The target is the regulatory protein RecX, or possibly one domain of it.

Target sequence: MSQALEKLRQYCAYQERCHSEVKYRALELGMRGNEVEEAIAALIADNFLNEERFAKAYAGGKFRMKQWGRKKIQASLKMKQVSAYCIKKGLAEIDEDDYLQVVQQQAEKKYQSLKGEIPMKRKYKTMQYLLQRGFEQELISEALEQIANNSDFK

Starting binder sequence: MSIRERATELEAELERKLAEVEALAATERTERRERQLLIMIGDARMVLDEPETDEDDRNYIRNKRSEVL

The two are predicted to dock like this:
């Protein structure tokens, strides 16, 4: 086993990696051409590298750490060249009840920060803010409806 | 203390807690706790692996440290 392949194994063992990350690391270690593809195949065969595991860890992590919505997580995974299949599996890792709770909490926090503006402007700005964070419009609308029915958020 | 130092400290404490749970008899509850700890370790490592951190990362690490430490 080459020194470069052993370093790639350690790289994958520390944290889940996508294929593009491993490719760039292999090039940094001096691997070329078929050597890179053979290294990736070996890592996959020995279960050091699994793009579905990466997608699950990434999606879960971005949701927990940055409270990104699914649309933003999906866009970020696409930029990393992760397949549509793995993206779907990664997004499924996010618990639906937890996701809805985050949408509600983020909508409430943003809406409250806009206290002093008229309700229509507050709703509009809250919608735009959460859309930009990657949340689905239908879920944001439901959260805003709950806020409108709750006198605590006047 | 820098965010990287805080995340390193968090990772180390999480690994200590994982070792404690791994020493217990395997039950549905202890296995669930192991998965939770592994997830938190991965998240801390994700922050440590970033070339730059942002306010969300700092808030996450601060809140998680308070919860765990």
């Amino acid at each position: 086993m080459s020194q470069a392949l052993e370093k790639l194994r350690q790289y994958c063992a520390y944290q889940e990696r996508c294929h593009s990350e491993v490719k760039y690391r292999a090039l940094e270690l001096g691997m070329r051409g078929n050597e890179v593809e053979e290294a990736i195949a070996a890592l996959i065969a020995d279960n050091f590298l699994n793009e579905e595991r990466f997608a699950k860890a990434y999606a879960g992590g971005k949701f927990r750490m940055k409270q990104w919505g699914r649309k933003k997580i999906q866009a970020s995974l696409k930029m990393k060249q992760v397949s549509a299949y793995c993206i779907k599996k990664g997004l499924a890792e996010i618990d639906e009840d937890d996701y809805l709770q985050v949408v509600q909490q983020q909508a409430e926090k943003k809406y409250q920060s806009l206290k002093g503006e008229i309700p229509m402007k507050r709703k509009y700005k809250t919608m735009q803010y959460l859309l930009q964070r990657g949340f689905e419009q239908e879920l944001i609308s439901e959260a805003l409806e709950q806020i409108a029915n709750n006198s605590d958020f006047k | 203390m820098s965010i990287r130092e805080r995340a390193t400290e968090l990772e180390a404490e999480l690994e200590r807690k994982l070792a404690e749970v791994e020493a217990l008899a395997a039950t549905e509850r202890t296995e669930r706790r192991e998965r939770q700890l592994l997830i938190m370790i991965g998240d801390a490592r994700m922050v440590l692996d970033e070339p730059e951190t942002d306010e969300d990362d700092r808030n996450y690490i601060r809140n998680k440290r308070s919860e765990v430490l």

All structures and binding effects described here are inferred by computation, not measured.

With aspartate in place of Arg45 and phenylalanine in place of Asp56, the binder is expected to bind far less tightly. In the starting design, the initial template, Arg45 rests on target Tyr14 and hydrogen-bonds to its backbone, while Asp56 lies against target Lys66 and forms a salt bridge with target Arg133. Neither replacement can reproduce these polar contacts, and no reliable binding pose emerges.

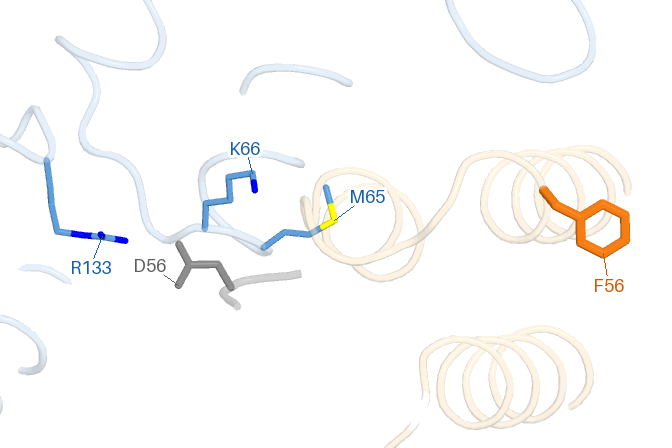
Phenylalanine (orange) in place of Asp56 (gray), laid onto the template's pose, with target Met65, Lys66 and Arg133 (blue). Each close-up shows one of several predicted models, with close polar atoms joined by dashes; the discussion ignores those that don't recur across predictions.

Predicted engagement of the target wanes sharply with lysine in place of Gly42 and serine in place of Arg45. The complex cannot be modelled with confidence. Serine is probably too short to cover target Tyr14, and lysine adds bulk where glycine only grazes target Gln15.

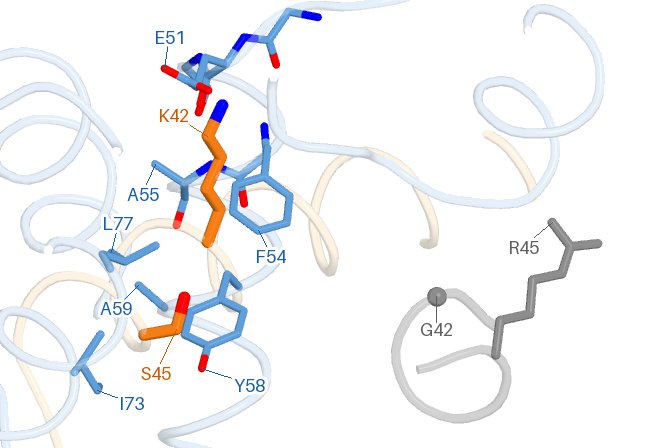
Lysine in place of Gly42 and serine in place of Arg45, laid onto the template's pose, with target residues including Phe54, Tyr58 and Leu77.

Methionine in place of Glu11 with leucine in place of Tyr60 is classed by prediction as strongly affinity-reducing. Glu11, in the binder's first helix, scarcely reaches target Tyr14, whereas Tyr60, in the third, lies across target Arg64 and Met65. Loss of this broad ring is the likelier cause, though the variant's pose is uncertain.

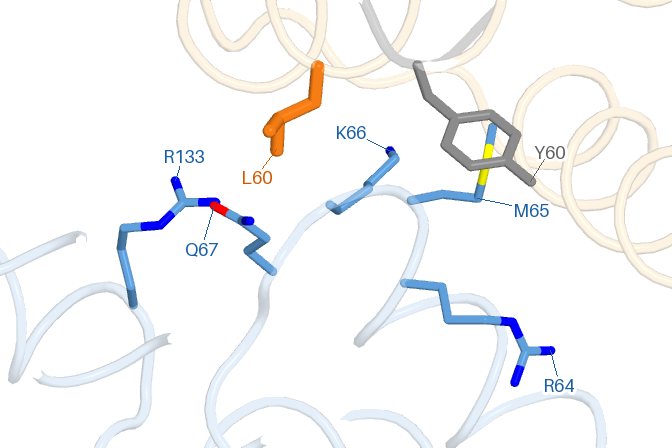
Leucine in place of Tyr60, with target Arg64, Met65 and Lys66.

With tyrosine in place of Arg45 and isoleucine in place of Leu48, much weaker binding is expected. Both positions in the second helix face target Tyr14, Leu48 only marginally. No dependable pose is found, and a rigid ring may be unable to combine packing and backbone hydrogen bonding as arginine does.

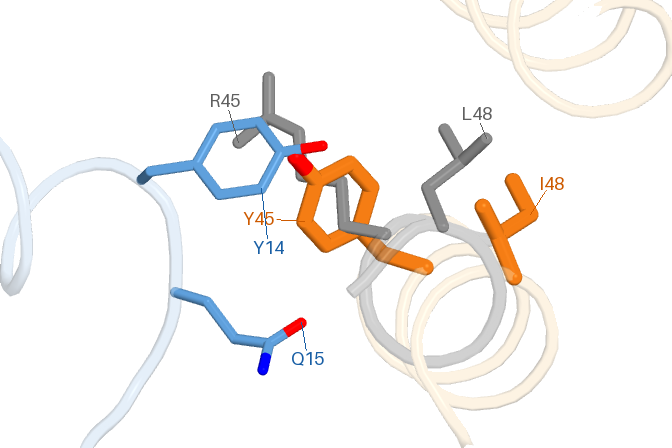
Tyrosine in place of Arg45 and isoleucine in place of Leu48, laid onto the template's pose, with target Tyr14 and Gln15.

Modelled engagement falls steeply with lysine in place of Asp43 and glutamate in place of Asp56. In the template, Asp43 pairs with target Arg64 and rests against target Met65. The variant's placement is unresolved, but a positive charge facing that arginine would plausibly be repelled.

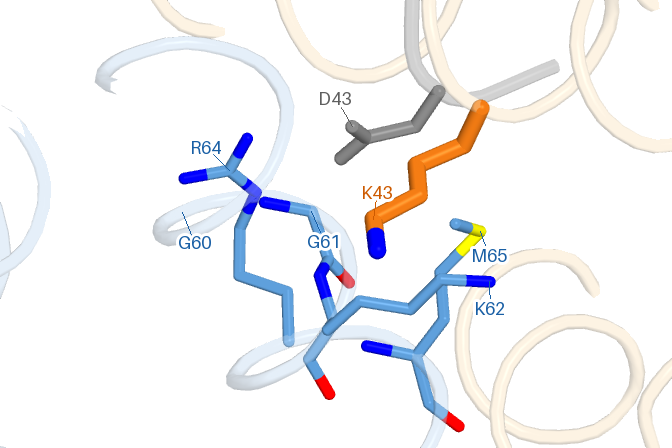
Lysine in place of Asp43, laid onto the template's pose, with target Lys62, Arg64 and Met65.

The variant with leucine in place of Ile41 and asparagine in place of Asp56 is predicted to have enhanced affinity, and it becomes the template. Position 41 makes no lasting target contact with either residue. Asn56 gives up the salt bridge to target Arg133 but stays against target Lys66 and hydrogen-bonds to its backbone, as an amide can by donating a hydrogen bond. Elsewhere, binder Glu11 gains a hydrogen bond to target Tyr14, Val47 settles on target Met65, and the backbone of Asp57 bonds to that of Met65, while binder Asp54 loses its salt bridge to Lys66. The closer fit may explain the gain, although the mutations are not tested separately.

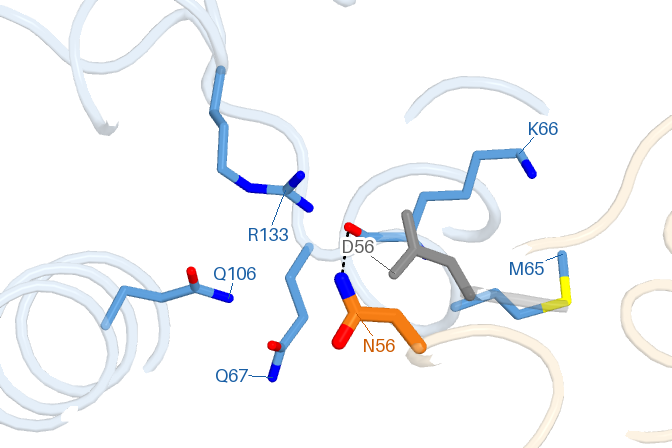
Asparagine in place of Asp56, with target Met65, Lys66 and Arg133.

With aspartate in place of Glu52 and valine in place of Asp54, the binder is expected to hold much less tightly. Both original loop residues merely brush target Lys66; Val54 still does, while Asp52 has no persistent contact. Binder Asn56 loses its packing on Lys66, and Asp57 its backbone bond to target Met65, suggesting that the loop positions the start of the third helix.

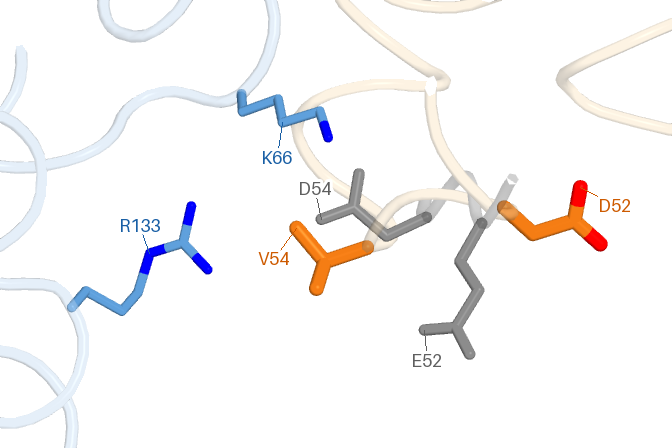
Aspartate in place of Glu52 and valine in place of Asp54, with target Lys66 and Arg133.

Computed engagement drops greatly with glutamate in place of Asp43 and methionine in place of Arg45, and no convincing pose remains. Glutamate keeps the charge that pairs with target Arg64 but extends it, and methionine lacks the donor for the backbone of target Tyr14. Either could be responsible.

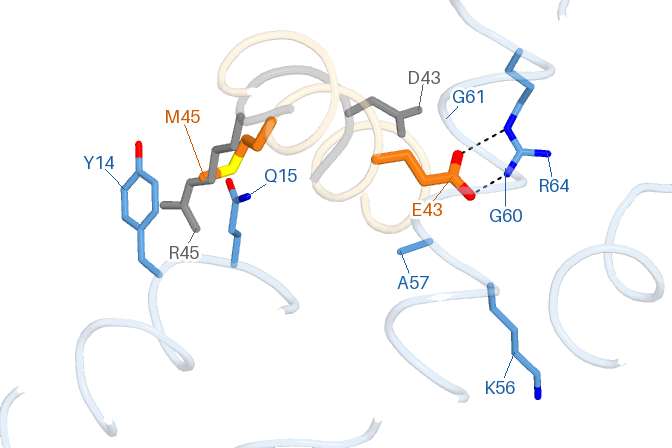
Glutamate in place of Asp43 and methionine in place of Arg45, with target Tyr14, Gln15 and Arg64.

Lysine in place of Arg45 with proline in place of Asn56 is predicted to be strongly affinity-reducing. Lys45 preserves both the packing and the backbone hydrogen bond at target Tyr14. Pro56, however, loses the bond to target Lys66 and only skims it and Met65, and binder Val47 comes away from Met65. The contacts therefore point toward proline, without excluding a cost from lysine.

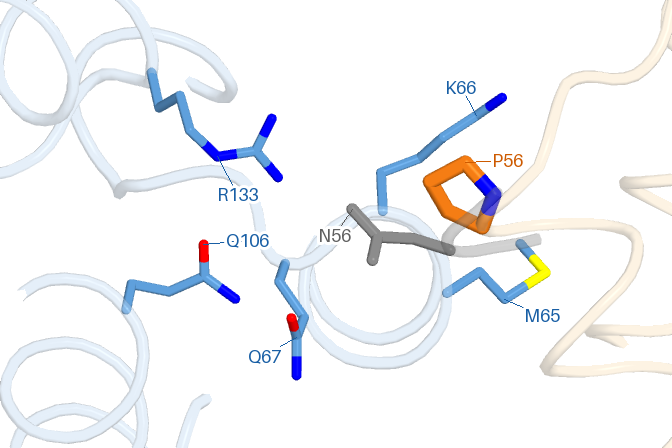
Proline in place of Asn56, with target Met65, Lys66 and Gln67.

With aspartate in place of Arg45 and glutamate in place of Met46, far looser binding is expected, with no trustworthy pose. Met46 in the template lies against target Gly61, Lys62 and Met65. A carboxylate probably suits this largely nonpolar contact poorly, and the arginine's hold on target Tyr14 is removed as well.

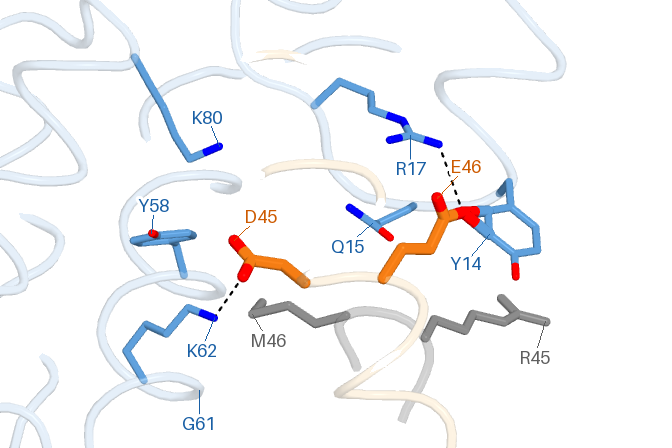
Aspartate in place of Arg45 and glutamate in place of Met46, with target Tyr14, Gly61 and Lys62.

Predicted engagement declines markedly with glutamate in place of Asp43 and leucine in place of Asn56. The binder again cannot be placed reliably. Leucine's side chain cannot hydrogen-bond to the backbone of target Lys66, and glutamate may be too long for the pairing with target Arg64.

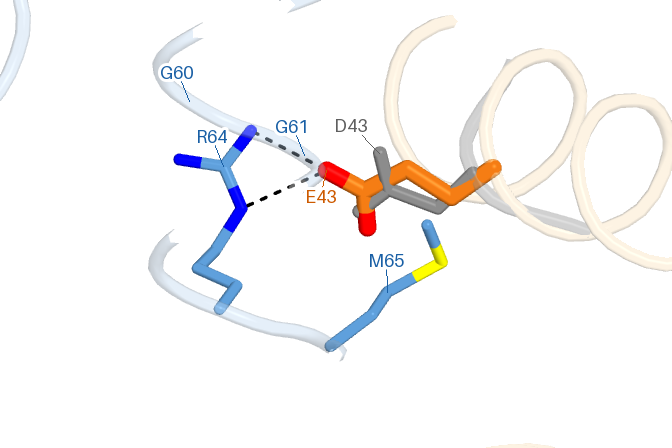
Glutamate in place of Asp43, with target Gly61, Arg64 and Met65.

The variant with glutamine in place of Glu50 and tyrosine in place of Glu52 is classed as affinity-reducing in the model. The salt bridge from loop position 50 to target Lys62 becomes a hydrogen bond, and Tyr52 remains peripheral to target Lys66. Binder Asp54 regains its salt bridge to Lys66, but Asp57 loses its backbone bond to target Met65. Removing negative charge near these lysines may contribute.

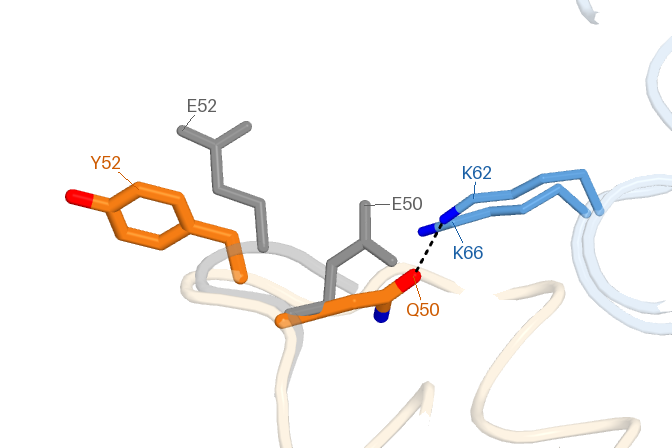
Glutamine in place of Glu50 and tyrosine in place of Glu52, with target Lys62 and Lys66.

With glutamate in place of both Asp49 and Asp54, the binder is expected to bind less tightly. Glu49 keeps the salt bridge to target Arg17 and adds packing on target Tyr14, Glu54 now leans on target Lys66, and the backbone of binder Gly42 bonds to target Gln15. These added contacts do not account for the decline.

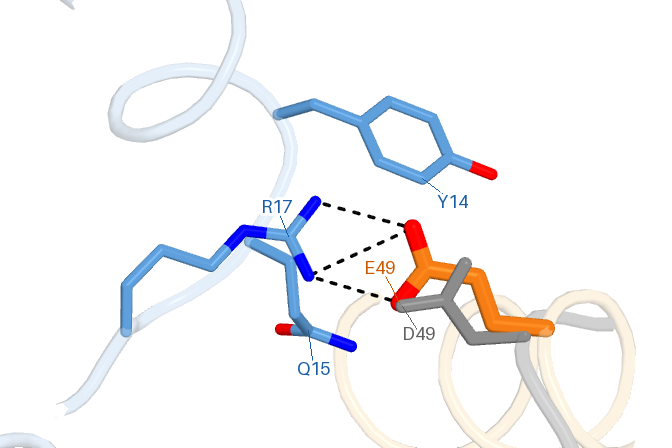
Glutamate in place of Asp49, with target Tyr14, Gln15 and Arg17.

Modelled engagement weakens greatly with tyrosine in place of Asp43 and isoleucine in place of Arg45. The new side chains can supply neither the salt bridge to target Arg64 nor the bond to the backbone of target Tyr14, which may be why no credible pose is obtained.

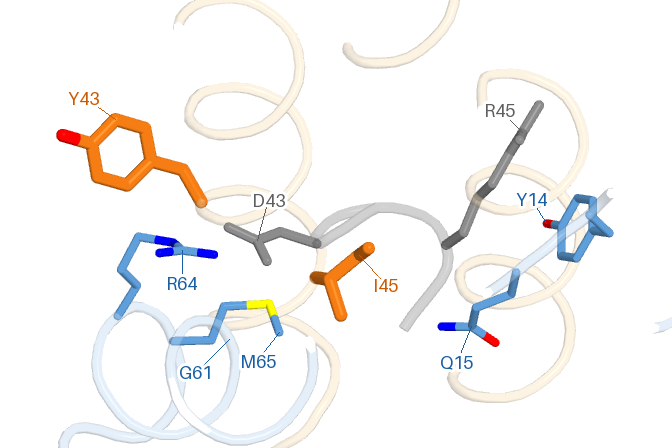
Tyrosine in place of Asp43 and isoleucine in place of Arg45, laid onto the template's pose, with target Tyr14, Arg64 and Met65.

Arginine in place of both Glu50 and Tyr60 is computed to be strongly affinity-reducing. The pose is uncertain, but repulsion is plausible: one new positive charge replaces the partner of target Lys62, and the other replaces the ring beside target Arg64 and Met65.

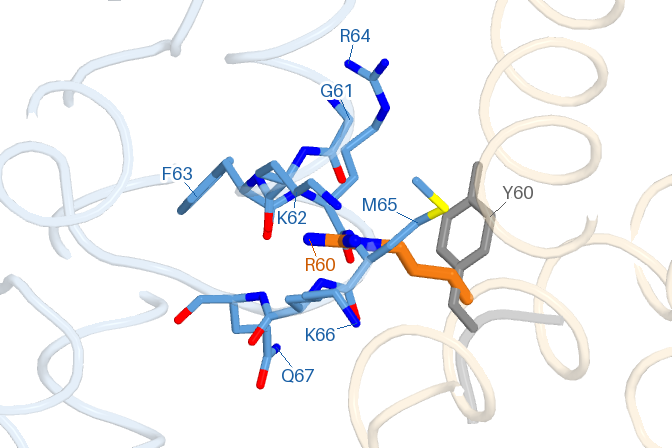
Arginine in place of Tyr60, laid onto the template's pose, with target Lys62, Arg64 and Met65.

With histidine in place of Thr53 and glutamate in place of Asp57, the binder is expected to bind more tightly, and this variant becomes the template. His53 lacks even threonine's faint contact with target Lys66. Glu57 retains the packing and salt bridge at Lys66 and the backbone bond to target Met65, and its longer side chain now also packs against Met65. Binder Asp54 recovers its salt bridge to Lys66. The extra reach of glutamate is a plausible cause, though histidine could act through the loop's shape.

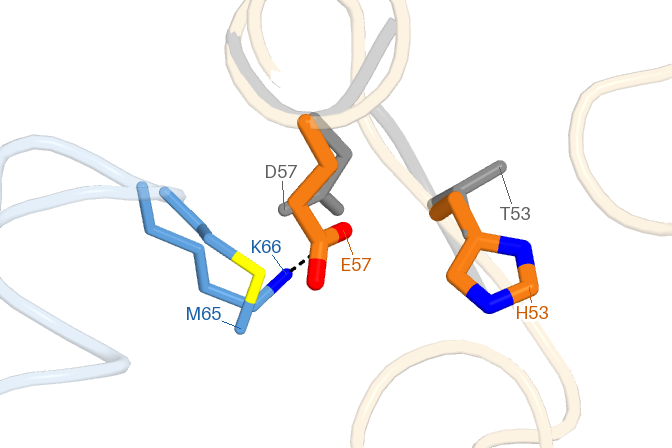
Histidine in place of Thr53 and glutamate in place of Asp57, with target Met65 and Lys66.

Predicted engagement wanes sharply with isoleucine in place of Gly42 and tyrosine in place of Glu57. The backbone of Ile42 bonds to target Gln15, and binder Asp54 gains packing on target Lys66. Tyr57 still lies on target Met65 and Lys66 and adds a hydrogen bond to target Lys62, but the salt bridge to Lys66 and the backbone bond to Met65 disappear. The new contacts appear not to compensate.

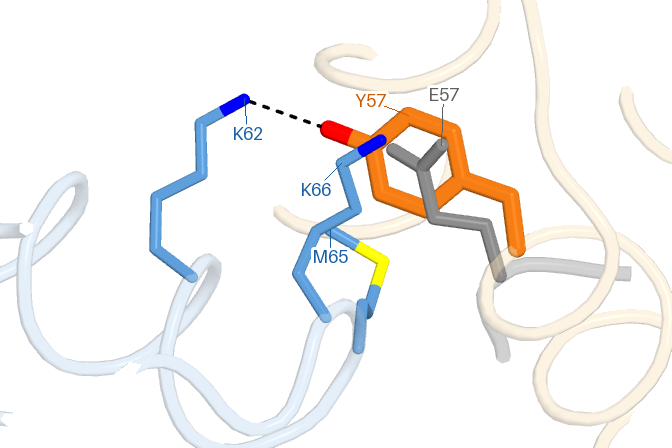
Tyrosine in place of Glu57, with target Lys62, Met65 and Lys66.

Glycine in place of Glu11 with tryptophan in place of Tyr60 is classed by prediction as greatly affinity-reducing. Gly11 forfeits the hydrogen bond to target Tyr14 and may loosen the first helix. Trp60 keeps contact with target Met65 but not Arg64, and binder Asp54 loses its salt bridge to target Lys66.

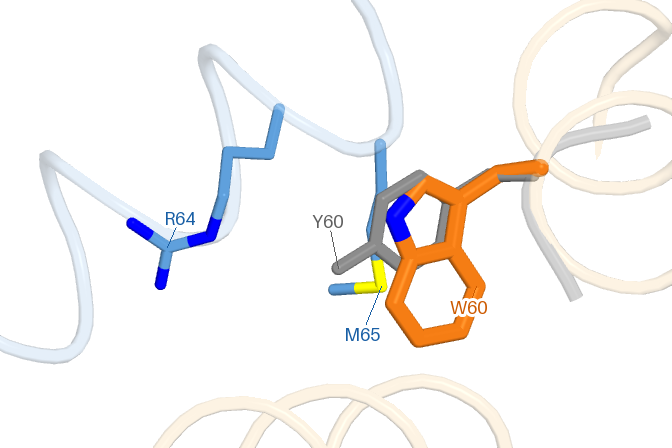
Tryptophan in place of Tyr60, with target Arg64 and Met65.

The best design overall carries leucine in place of Ile41, histidine in place of Thr53, asparagine in place of Asp56 and glutamate in place of Asp57. Its interface is modelled with confidence, and it is predicted to bind far better than the starting design.

Final binder sequence: MSIRERATELEAELERKLAEVEALAATERTERRERQLLIMLGDARMVLDEPEHDENERNYIRNKRSEVL

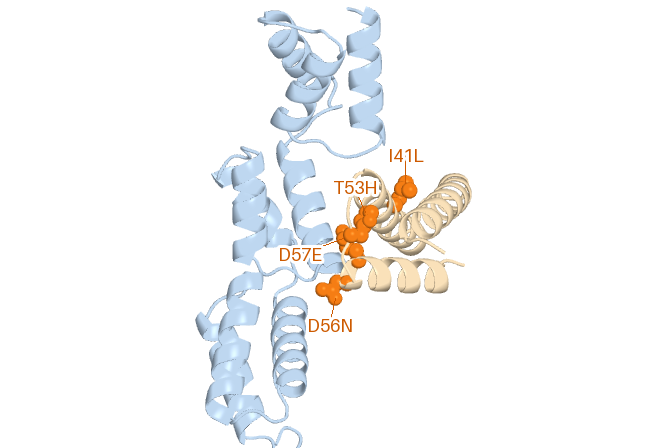
The final complex, with the target pale blue, the binder pale orange and the side chains that differ from the start as orange spheres.

The predictions favor a binder that meets this target's positive charges with acids and surrounds its Met65 with close packing. Binder Asp43 pairs with target Arg64, Asp49 with Arg17, Glu50 with Lys62, and Asp54 and Glu57 with Lys66. Binder Met46, Val47 and Tyr60 provide nonpolar surface against Met65, joined by Asp43 and Glu57. Hydrogen bonds to the target's backbone also feature: a long donor at binder position 45 reaches Tyr14, a small neutral amide at 56 reaches Lys66, and the main chain at 57 meets Met65. Binder Glu11 adds a hydrogen bond to Tyr14.

Because every variant pairs mutations, preferences at single positions remain inferences. The predictions argue against positive charge at binder positions 43, 50 and 60, replacing Arg45 or Tyr60, an acid at 46, proline or hydrophobic residues at 56, and an aromatic ring at 57. Length also appears to matter, with glutamate favored at 57 but aspartate at 43, 49 and 54, and additional contacts alone do not ensure tighter predicted binding.